Researcher: The target is a lysozyme from Bacteroidales, with this sequence: MRTTTGTKNKIKQFEGLRLEAYVCAAGVCTIGYGHTTSVKPGDVITEAQADAFFESDIRAVENQVNALPLHLGQYQFDAVVSFCFNVGIGKFKKSTLYKKIRADAYDSSIPAEFKKWIYGGGKILPGLVIRREWEAKRYQGLTI

The starting design is a 63-residue helical minibinder: MTDEERFLGMSPRRRDEFATDAGIWAAFRGDNDFAMRIARALWYGDVFAKRALYVEYRRLRRQ

Folding the sequences together gives this model.
Amino acid sequence: MRTTTGTKNKIKQFEGLRLEAYVCAAGVCTIGYGHTTSVKPGDVITEAQADAFFESDIRAVENQVNALPLHLGQYQFDAVVSFCFNVGIGKFKKSTLYKKIRADAYDSSIPAEFKKWIYGGGKILPGLVIRREWEAKRYQGLTI
Amino acid sequence: MTDEERFLGMSPRRRDEFATDAGIWAAFRGDNDFAMRIARALWYGDVFAKRALYVEYRRLRRQ
């Protein structure tokens, strides 16, 4: 399964675009839409290069999610990919969110499990609250 | 047409799309207070808060 164009555009919005390399709060050199592989200080890219990195990065997340023993509809898949793009497949696989989706993808408590993932550096981050709210609604087919 | 009238003409899903976009904008600019107000309006489904925030967002974007 592959992520819809609308959700890819939303993920780009959540990540933000940087055409010049910067060091994120985690100390990782970052460029484009949250891209970290082989990034060096002083790197500069075009929007087209940022888009190419994003397409490669999201394809990797799609492959990881598709390899899990899950049976997702399109909206559910989109939400999970957005989540994993942000937090990583490792944290997802250890989460109560994953355990619930694996047991029953239509468990009514799944939206609330998305919304728990709102902390960075021990603080509630408003950008994560907004992202998790969107992902929970996307999972339910309630977004545009 | 006023910004309030424009908001009232939106579907519920379009209102939420606006609120998401405005929240992302606020968070990236470091306006944590405005971003959290949007986040709470989305979380609680508060249409009156969403309307007020839409009007305020439109005003801020015109600056």

Which site does it address?

Modeller: A mostly helical surface, where the target's Phe14, Pro126, Val129 and Ile130 offer nonpolar contacts, Lys10 and Lys137 carry positive charge, and Leu142 and Ile144 lie on the C-terminal loop. The binder faces it with helices 2 and 3. However believable they seem, all the structures and binding effects here are computed, not measured.

Researcher: Each step mutates the parent sequence, meaning the best design so far. What does D16G+F28P do?

Modeller: It is predicted to impair binding severely. In binder helix 2, Asp16 forms a salt bridge with target Lys137, and Phe28 rests against target Phe14, Glu15 and Gly16. The variant cannot be placed reliably. Glycine removes a charge and proline an aromatic ring, and both tend to destabilize helices, so either mutation could be responsible.

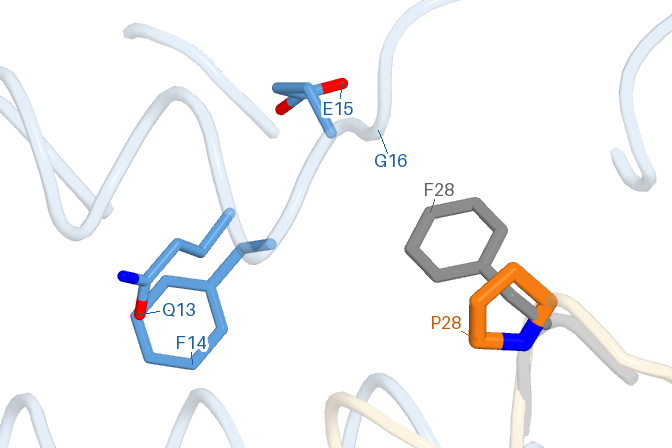
F28P beside target Gln13, Phe14, Glu15 and Gly16, with the old side chain gray, the new one orange and target residues blue. These views use one predicted model apiece and draw its polar contacts as dashes; the text follows the consensus of the predictions, so the two can differ.

Researcher: What about N32L, in helix 3?

Modeller: Predicted binding is far weaker. The parent's Asn32 lies against target Pro126, and with leucine no dependable binding arrangement emerges. A nonpolar side chain would seem to suit a proline ring, so this contact does not explain the loss.

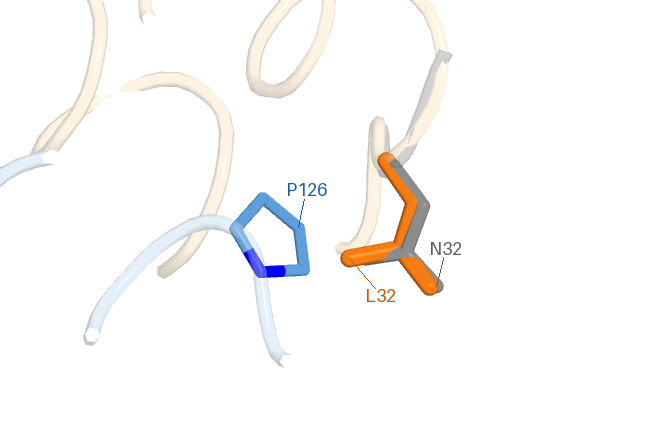
N32L near target Pro126, with the variant laid onto the parent's pose.

Researcher: And D16E+N32I?

Modeller: It is a much poorer predicted binder, and its position on the target is uncertain. Glutamate keeps the charge that pairs with target Lys137 but lengthens the side chain, while isoleucine puts a branched hydrocarbon where asparagine meets target Pro126. Their effects cannot be separated, though both nonpolar replacements of Asn32 accompany large losses.

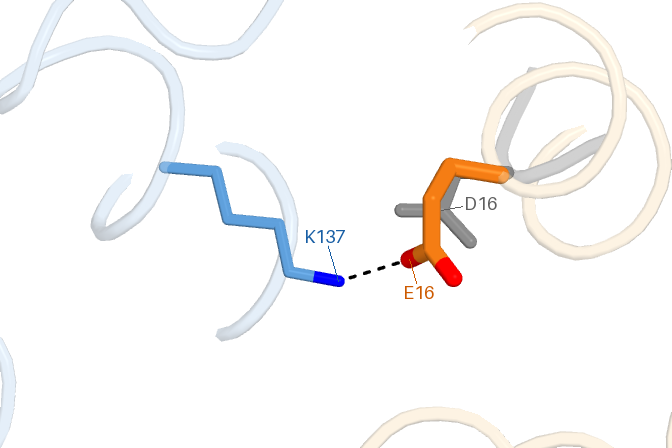
D16E beside target Lys137.

Researcher: How does A35M fare?

Modeller: It underperforms badly in silico. Ala35, in binder helix 3, sits against target Pro126, and the methionine variant has no trustworthy placement. Alanine lets a helix approach closely, so I infer that the longer side chain lacks room.

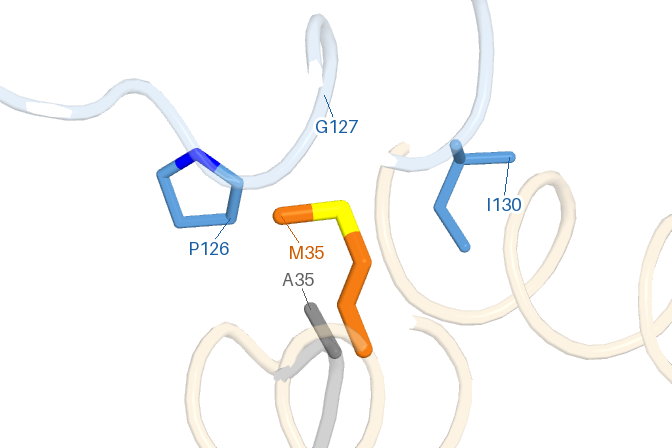
A35M with target Pro126, Gly127 and Ile130.

Researcher: What happens with A27I, in helix 2?

Modeller: Predicted binding is much stronger, and this becomes the parent sequence. Alanine only grazes target Gly127, whereas isoleucine settles against it. Glycine has no side chain, which plausibly leaves space for a larger partner. Elsewhere, binder Ile38 and Leu42 gain contact with target Ile130, and binder Ala39 with target Pro126, while binder Phe28 loses target Phe14. The benefit may therefore include a better seating of helix 3.

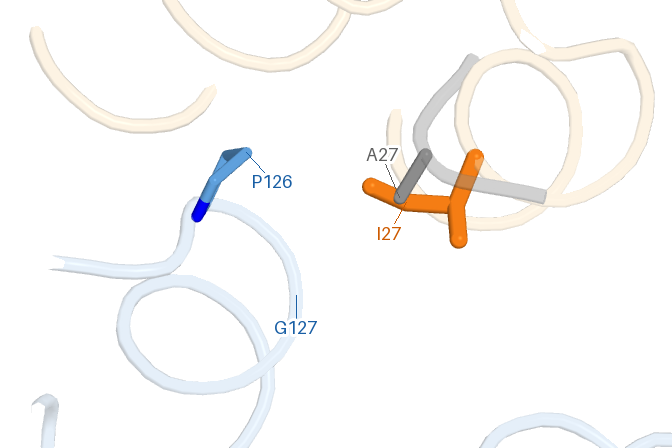
A27I beside target Pro126 and Gly127.

Researcher: On that parent, what does R14E+F28M do?

Modeller: It is predicted to improve binding, and both helix 2 mutations are carried forward. Position 14 still touches target Ile144, and position 28 target Gly16. Binder Arg13 loses its hydrogen bond to the backbone of target Gly141, and binder Ala39 loses target Ile130. These contacts do not explain the gain. Less positive charge may suit a site bearing lysines, but neither mutation can be credited alone.

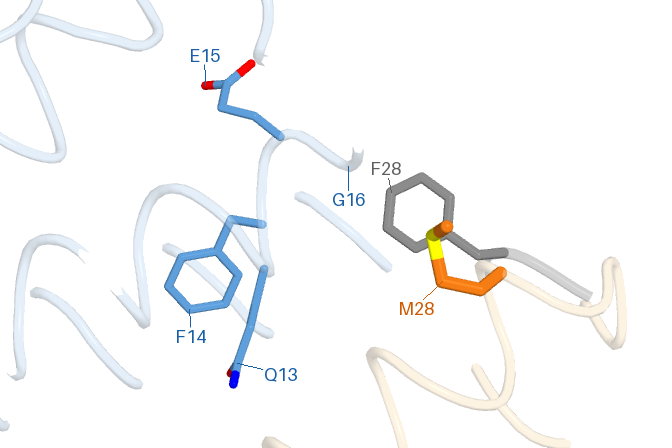
F28M with target Gln13, Phe14, Glu15 and Gly16.

Researcher: How about G23V+L42H?

Modeller: The pair is predicted to weaken binding greatly. Gly23 in binder helix 2 just brushes target Ile130, and Leu42 in helix 3 leans on target Ile130 and Glu133. The variant's contacts cannot be assigned with confidence. Valine might crowd the interface, or the more polar histidine might be a poor partner for Ile130.

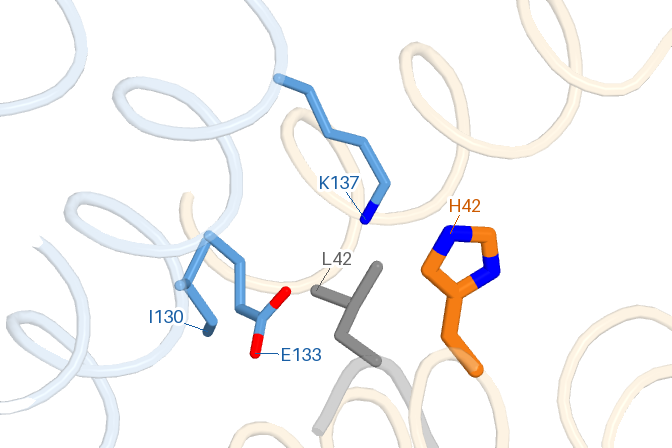
L42H near target Ile130, Glu133 and Lys137, with the variant laid onto the parent's pose.

Researcher: And F48R, in helix 4?

Modeller: Predicted binding is essentially unchanged, so the parent sequence keeps Phe48. Neither side chain makes lasting contact with the target, which probably explains why exchanging an aromatic ring for a charge matters so little.

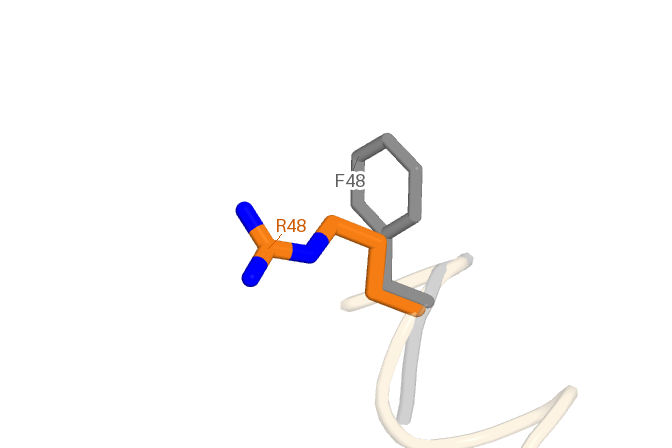
F48R, with no target residue close enough to be drawn.

Researcher: What does D16Y do?

Modeller: It gives a far poorer predicted binder. The parent's Asp16 both lies against target Lys137 and pairs with its charge, while the tyrosine variant finds no reliable position. A bulky, neutral ring cannot make that salt bridge. All three variants at this position are consistent with a need for a short acidic side chain, though only this one changes it alone.

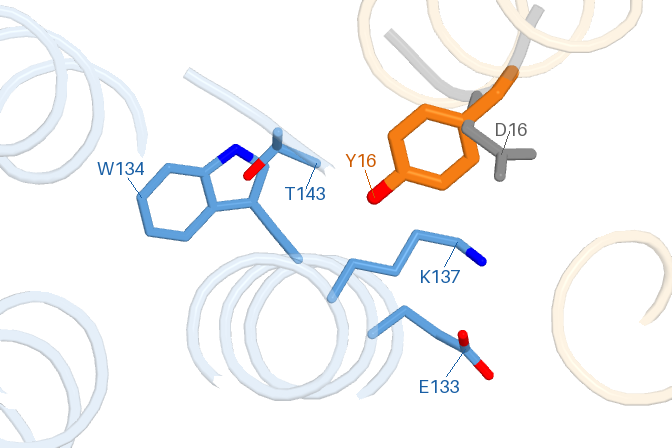
D16Y among target Glu133, Trp134, Lys137 and Thr143.

Researcher: What comes of E14G?

Modeller: Predicted binding is much weaker. Binder Glu14 rests on target Ile144, which glycine scarcely reaches, although binder Ala39 regains target Ile130. Arginine and glutamate both offer a stretch of hydrocarbon and favor helices. Glycine does neither, so it may cost both packing and the stability of helix 2.

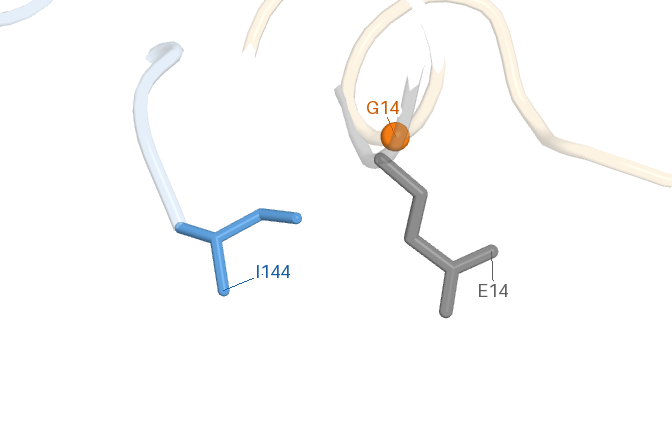
E14G beside target Ile144.

Researcher: How does L42F compare with the parent sequence?

Modeller: It underperforms in silico by a wide margin. Leucine contacts target Ile130 and Glu133, but phenylalanine holds no consistent contact. Binder Trp43 picks up those two residues, and binder Asn32 meets target Pro126. Meanwhile binder Ala35 loses Pro126, and binder Glu14 and Glu17 lose target Ile144. This suggests that the rigid ring fits poorly and shifts the whole interface.

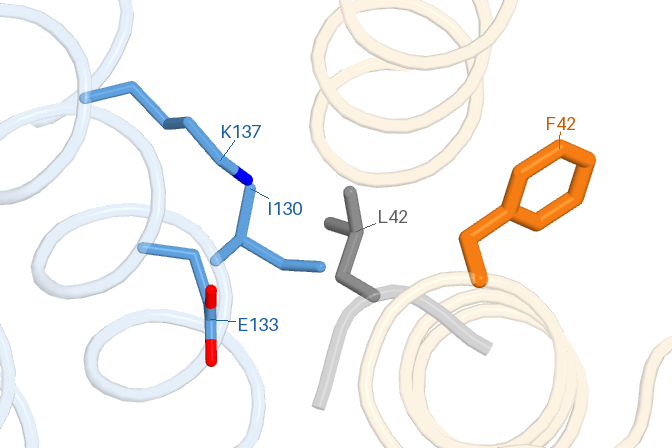
L42F with target Ile130, Glu133 and Lys137.

Researcher: And L42H by itself?

Modeller: It is predicted to impair binding sharply. Leucine's fit against target Ile130 and Glu133 gives way to a complex too uncertain to interpret. Histidine is thus enough for a large loss without G23V. Since phenylalanine also fares badly, leucine's shape probably matters as well as its nonpolar character.

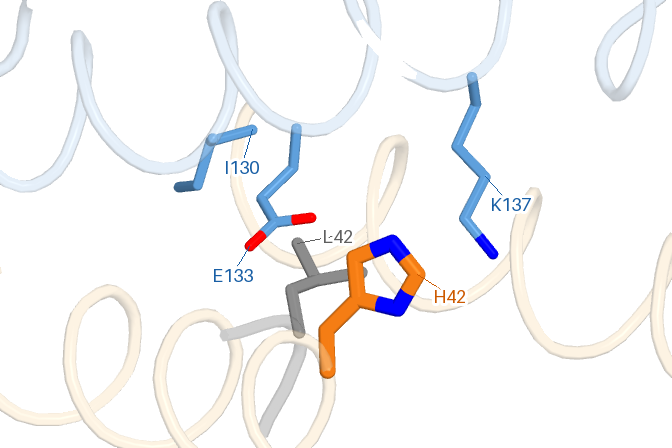
L42H beside target Ile130, Glu133 and Lys137.

Researcher: What about A39I?

Modeller: Predicted binding is far weaker. Ala39, in binder helix 3, nestles against target Pro126 and Val129, and the isoleucine variant cannot be positioned with any certainty. Like binder Ala35 one turn away, it seems to occupy a space too tight for a large side chain.

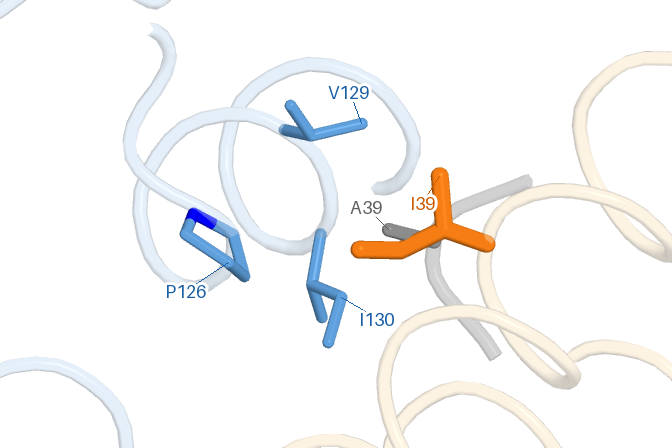
A39I with target Pro126, Val129 and Ile130.

Researcher: What is the effect of R13A, in helix 2?

Modeller: It outperforms the parent sequence in silico and replaces it. Arginine lies along target Leu142 and Ile144, whereas alanine hardly reaches either, so added contact is not the explanation. Removing a flexible, positive side chain near a lysine-bearing site may help, as may alanine's preference for helices.

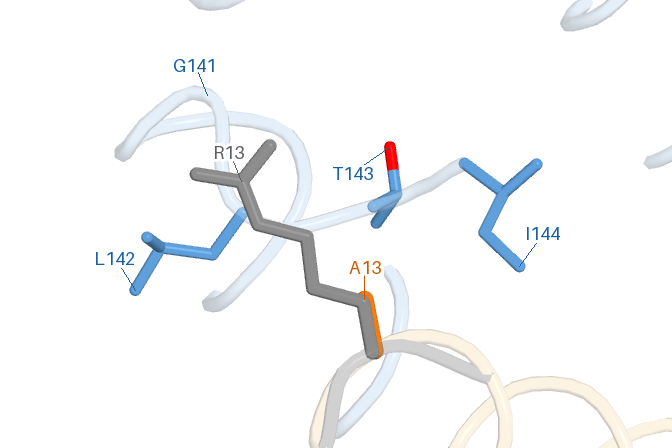
R13A near target Gly141, Leu142, Thr143 and Ile144.

Researcher: From there, how does A13V+I24L fare?

Modeller: It is a poorer predicted binder. Valine contacts target Leu142, Thr143 and Ile144. Leucine, also in helix 2, keeps isoleucine's contacts with target Gln13 and Phe14 and adds Ile130. However, binder Glu14 loses target Ile144. Touching more residues need not mean fitting better: valine's lower helix propensity or leucine's different branching could be the cost.

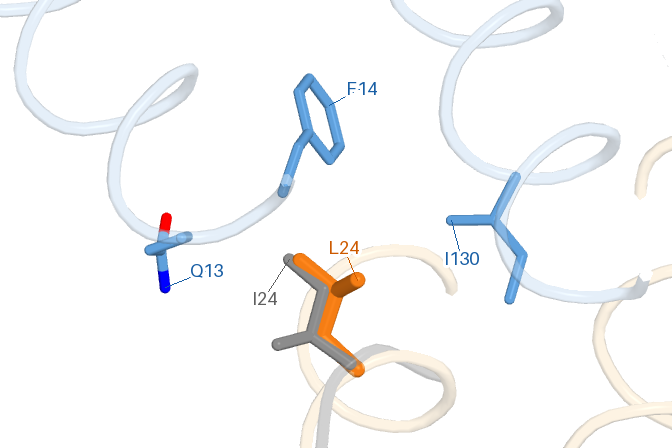
I24L with target Gln13, Phe14 and Ile130.

Researcher: What does L42H do now that the parent carries Ala13?

Modeller: It is again predicted to weaken binding greatly. The parent's Leu42 still meets target Ile130 and Glu133, and the histidine variant again lacks a credible placement. The preference for leucine holds in both backgrounds.

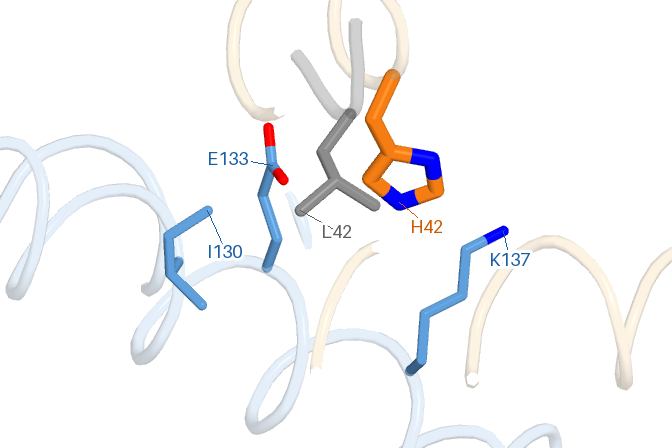
L42H near target Ile130, Glu133 and Lys137.

Researcher: And its neighbor in helix 3, with W43F?

Modeller: It performs about equally in silico, and Trp43 stays. Tryptophan contacts target Lys115 and Ile118, while phenylalanine rests on target Val129 instead. The smaller ring appears to trade one patch for another of similar value.

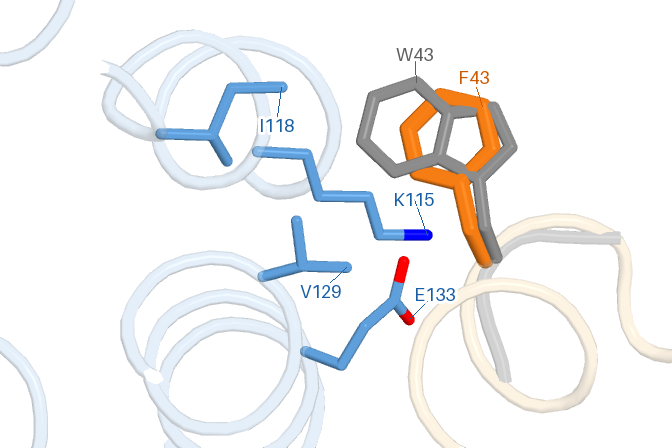
W43F among target Lys115, Ile118, Val129 and Glu133.

Researcher: What happens with E17N?

Modeller: Predicted binding is weaker. Glu17, in binder helix 2, forms a salt bridge with target Lys10 and touches target Ile144. Neutral asparagine keeps the Ile144 contact but loses the bridge, which points to the charge pair as the useful part.

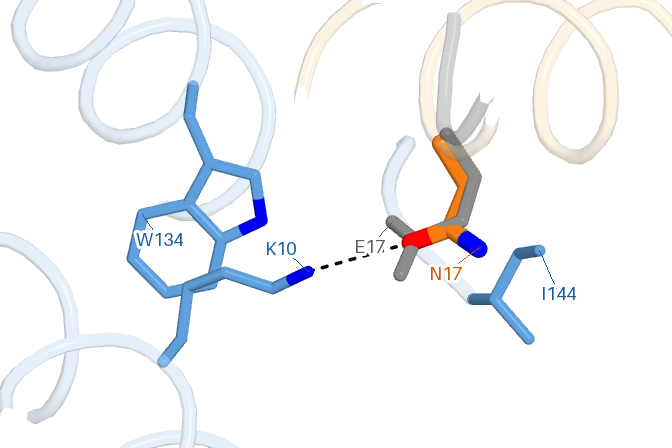
E17N with target Lys10, Trp134 and Ile144.

Researcher: How about T20V+L42H?

Modeller: It underperforms heavily in silico. Thr20 in binder helix 2 lies against target Phe14 and Trp134, and binder Leu42 against target Ile130 and Glu133, but the variant's arrangement is unresolved. L42H alone produces a large loss, so this step says little about replacing threonine's hydroxyl with a methyl group.

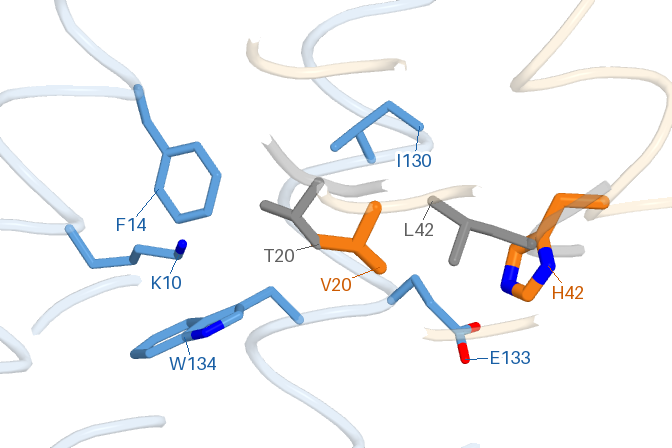
T20V+L42H with target Lys10, Phe14, Ile130, Glu133 and Trp134.

Researcher: Which design ranks highest overall?

Modeller: The one carrying R13A+R14E+A27I+F28M, a far better predicted binder than the start, with a confidently modelled interface. Its sequence is: MTDEERFLGMSPAERDEFATDAGIWAIMRGDNDFAMRIARALWYGDVFAKRALYVEYRRLRRQ

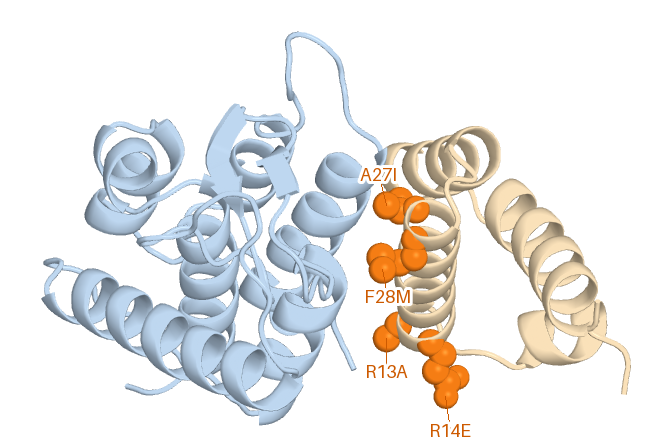
The whole final complex, with the target pale blue, the binder pale orange and the side chains that differ from the start as orange spheres.

Researcher: So what does this target want from a binder?

Modeller: On helix 2, the predictions favor acidic side chains facing the target's lysines: Asp16 for Lys137, and Glu17 and Asp21 for Lys10. Binder Thr20 and Ile24 cover target Phe14, although their roles, like that of Asp21, rest on contacts rather than isolated mutations. Isoleucine at binder position 27, over target Gly127, gives the largest predicted gain. Alanine is preferred to arginine at 13, and glutamate to glycine at 14.

On helix 3, they favor small residues at 35 and 39 against target Pro126 and Val129, asparagine at 32, and aliphatic Ile38 and Leu42 against target Ile130. Binder position 43 accepts tryptophan or phenylalanine, and position 48, away from the interface, tolerates arginine.

They argue against bulk at binder positions 35 and 39, rings at 16 and 42, leucine at 32, and giving up the salt bridges. Introducing glycine or proline into helix 2 also looks unfavorable.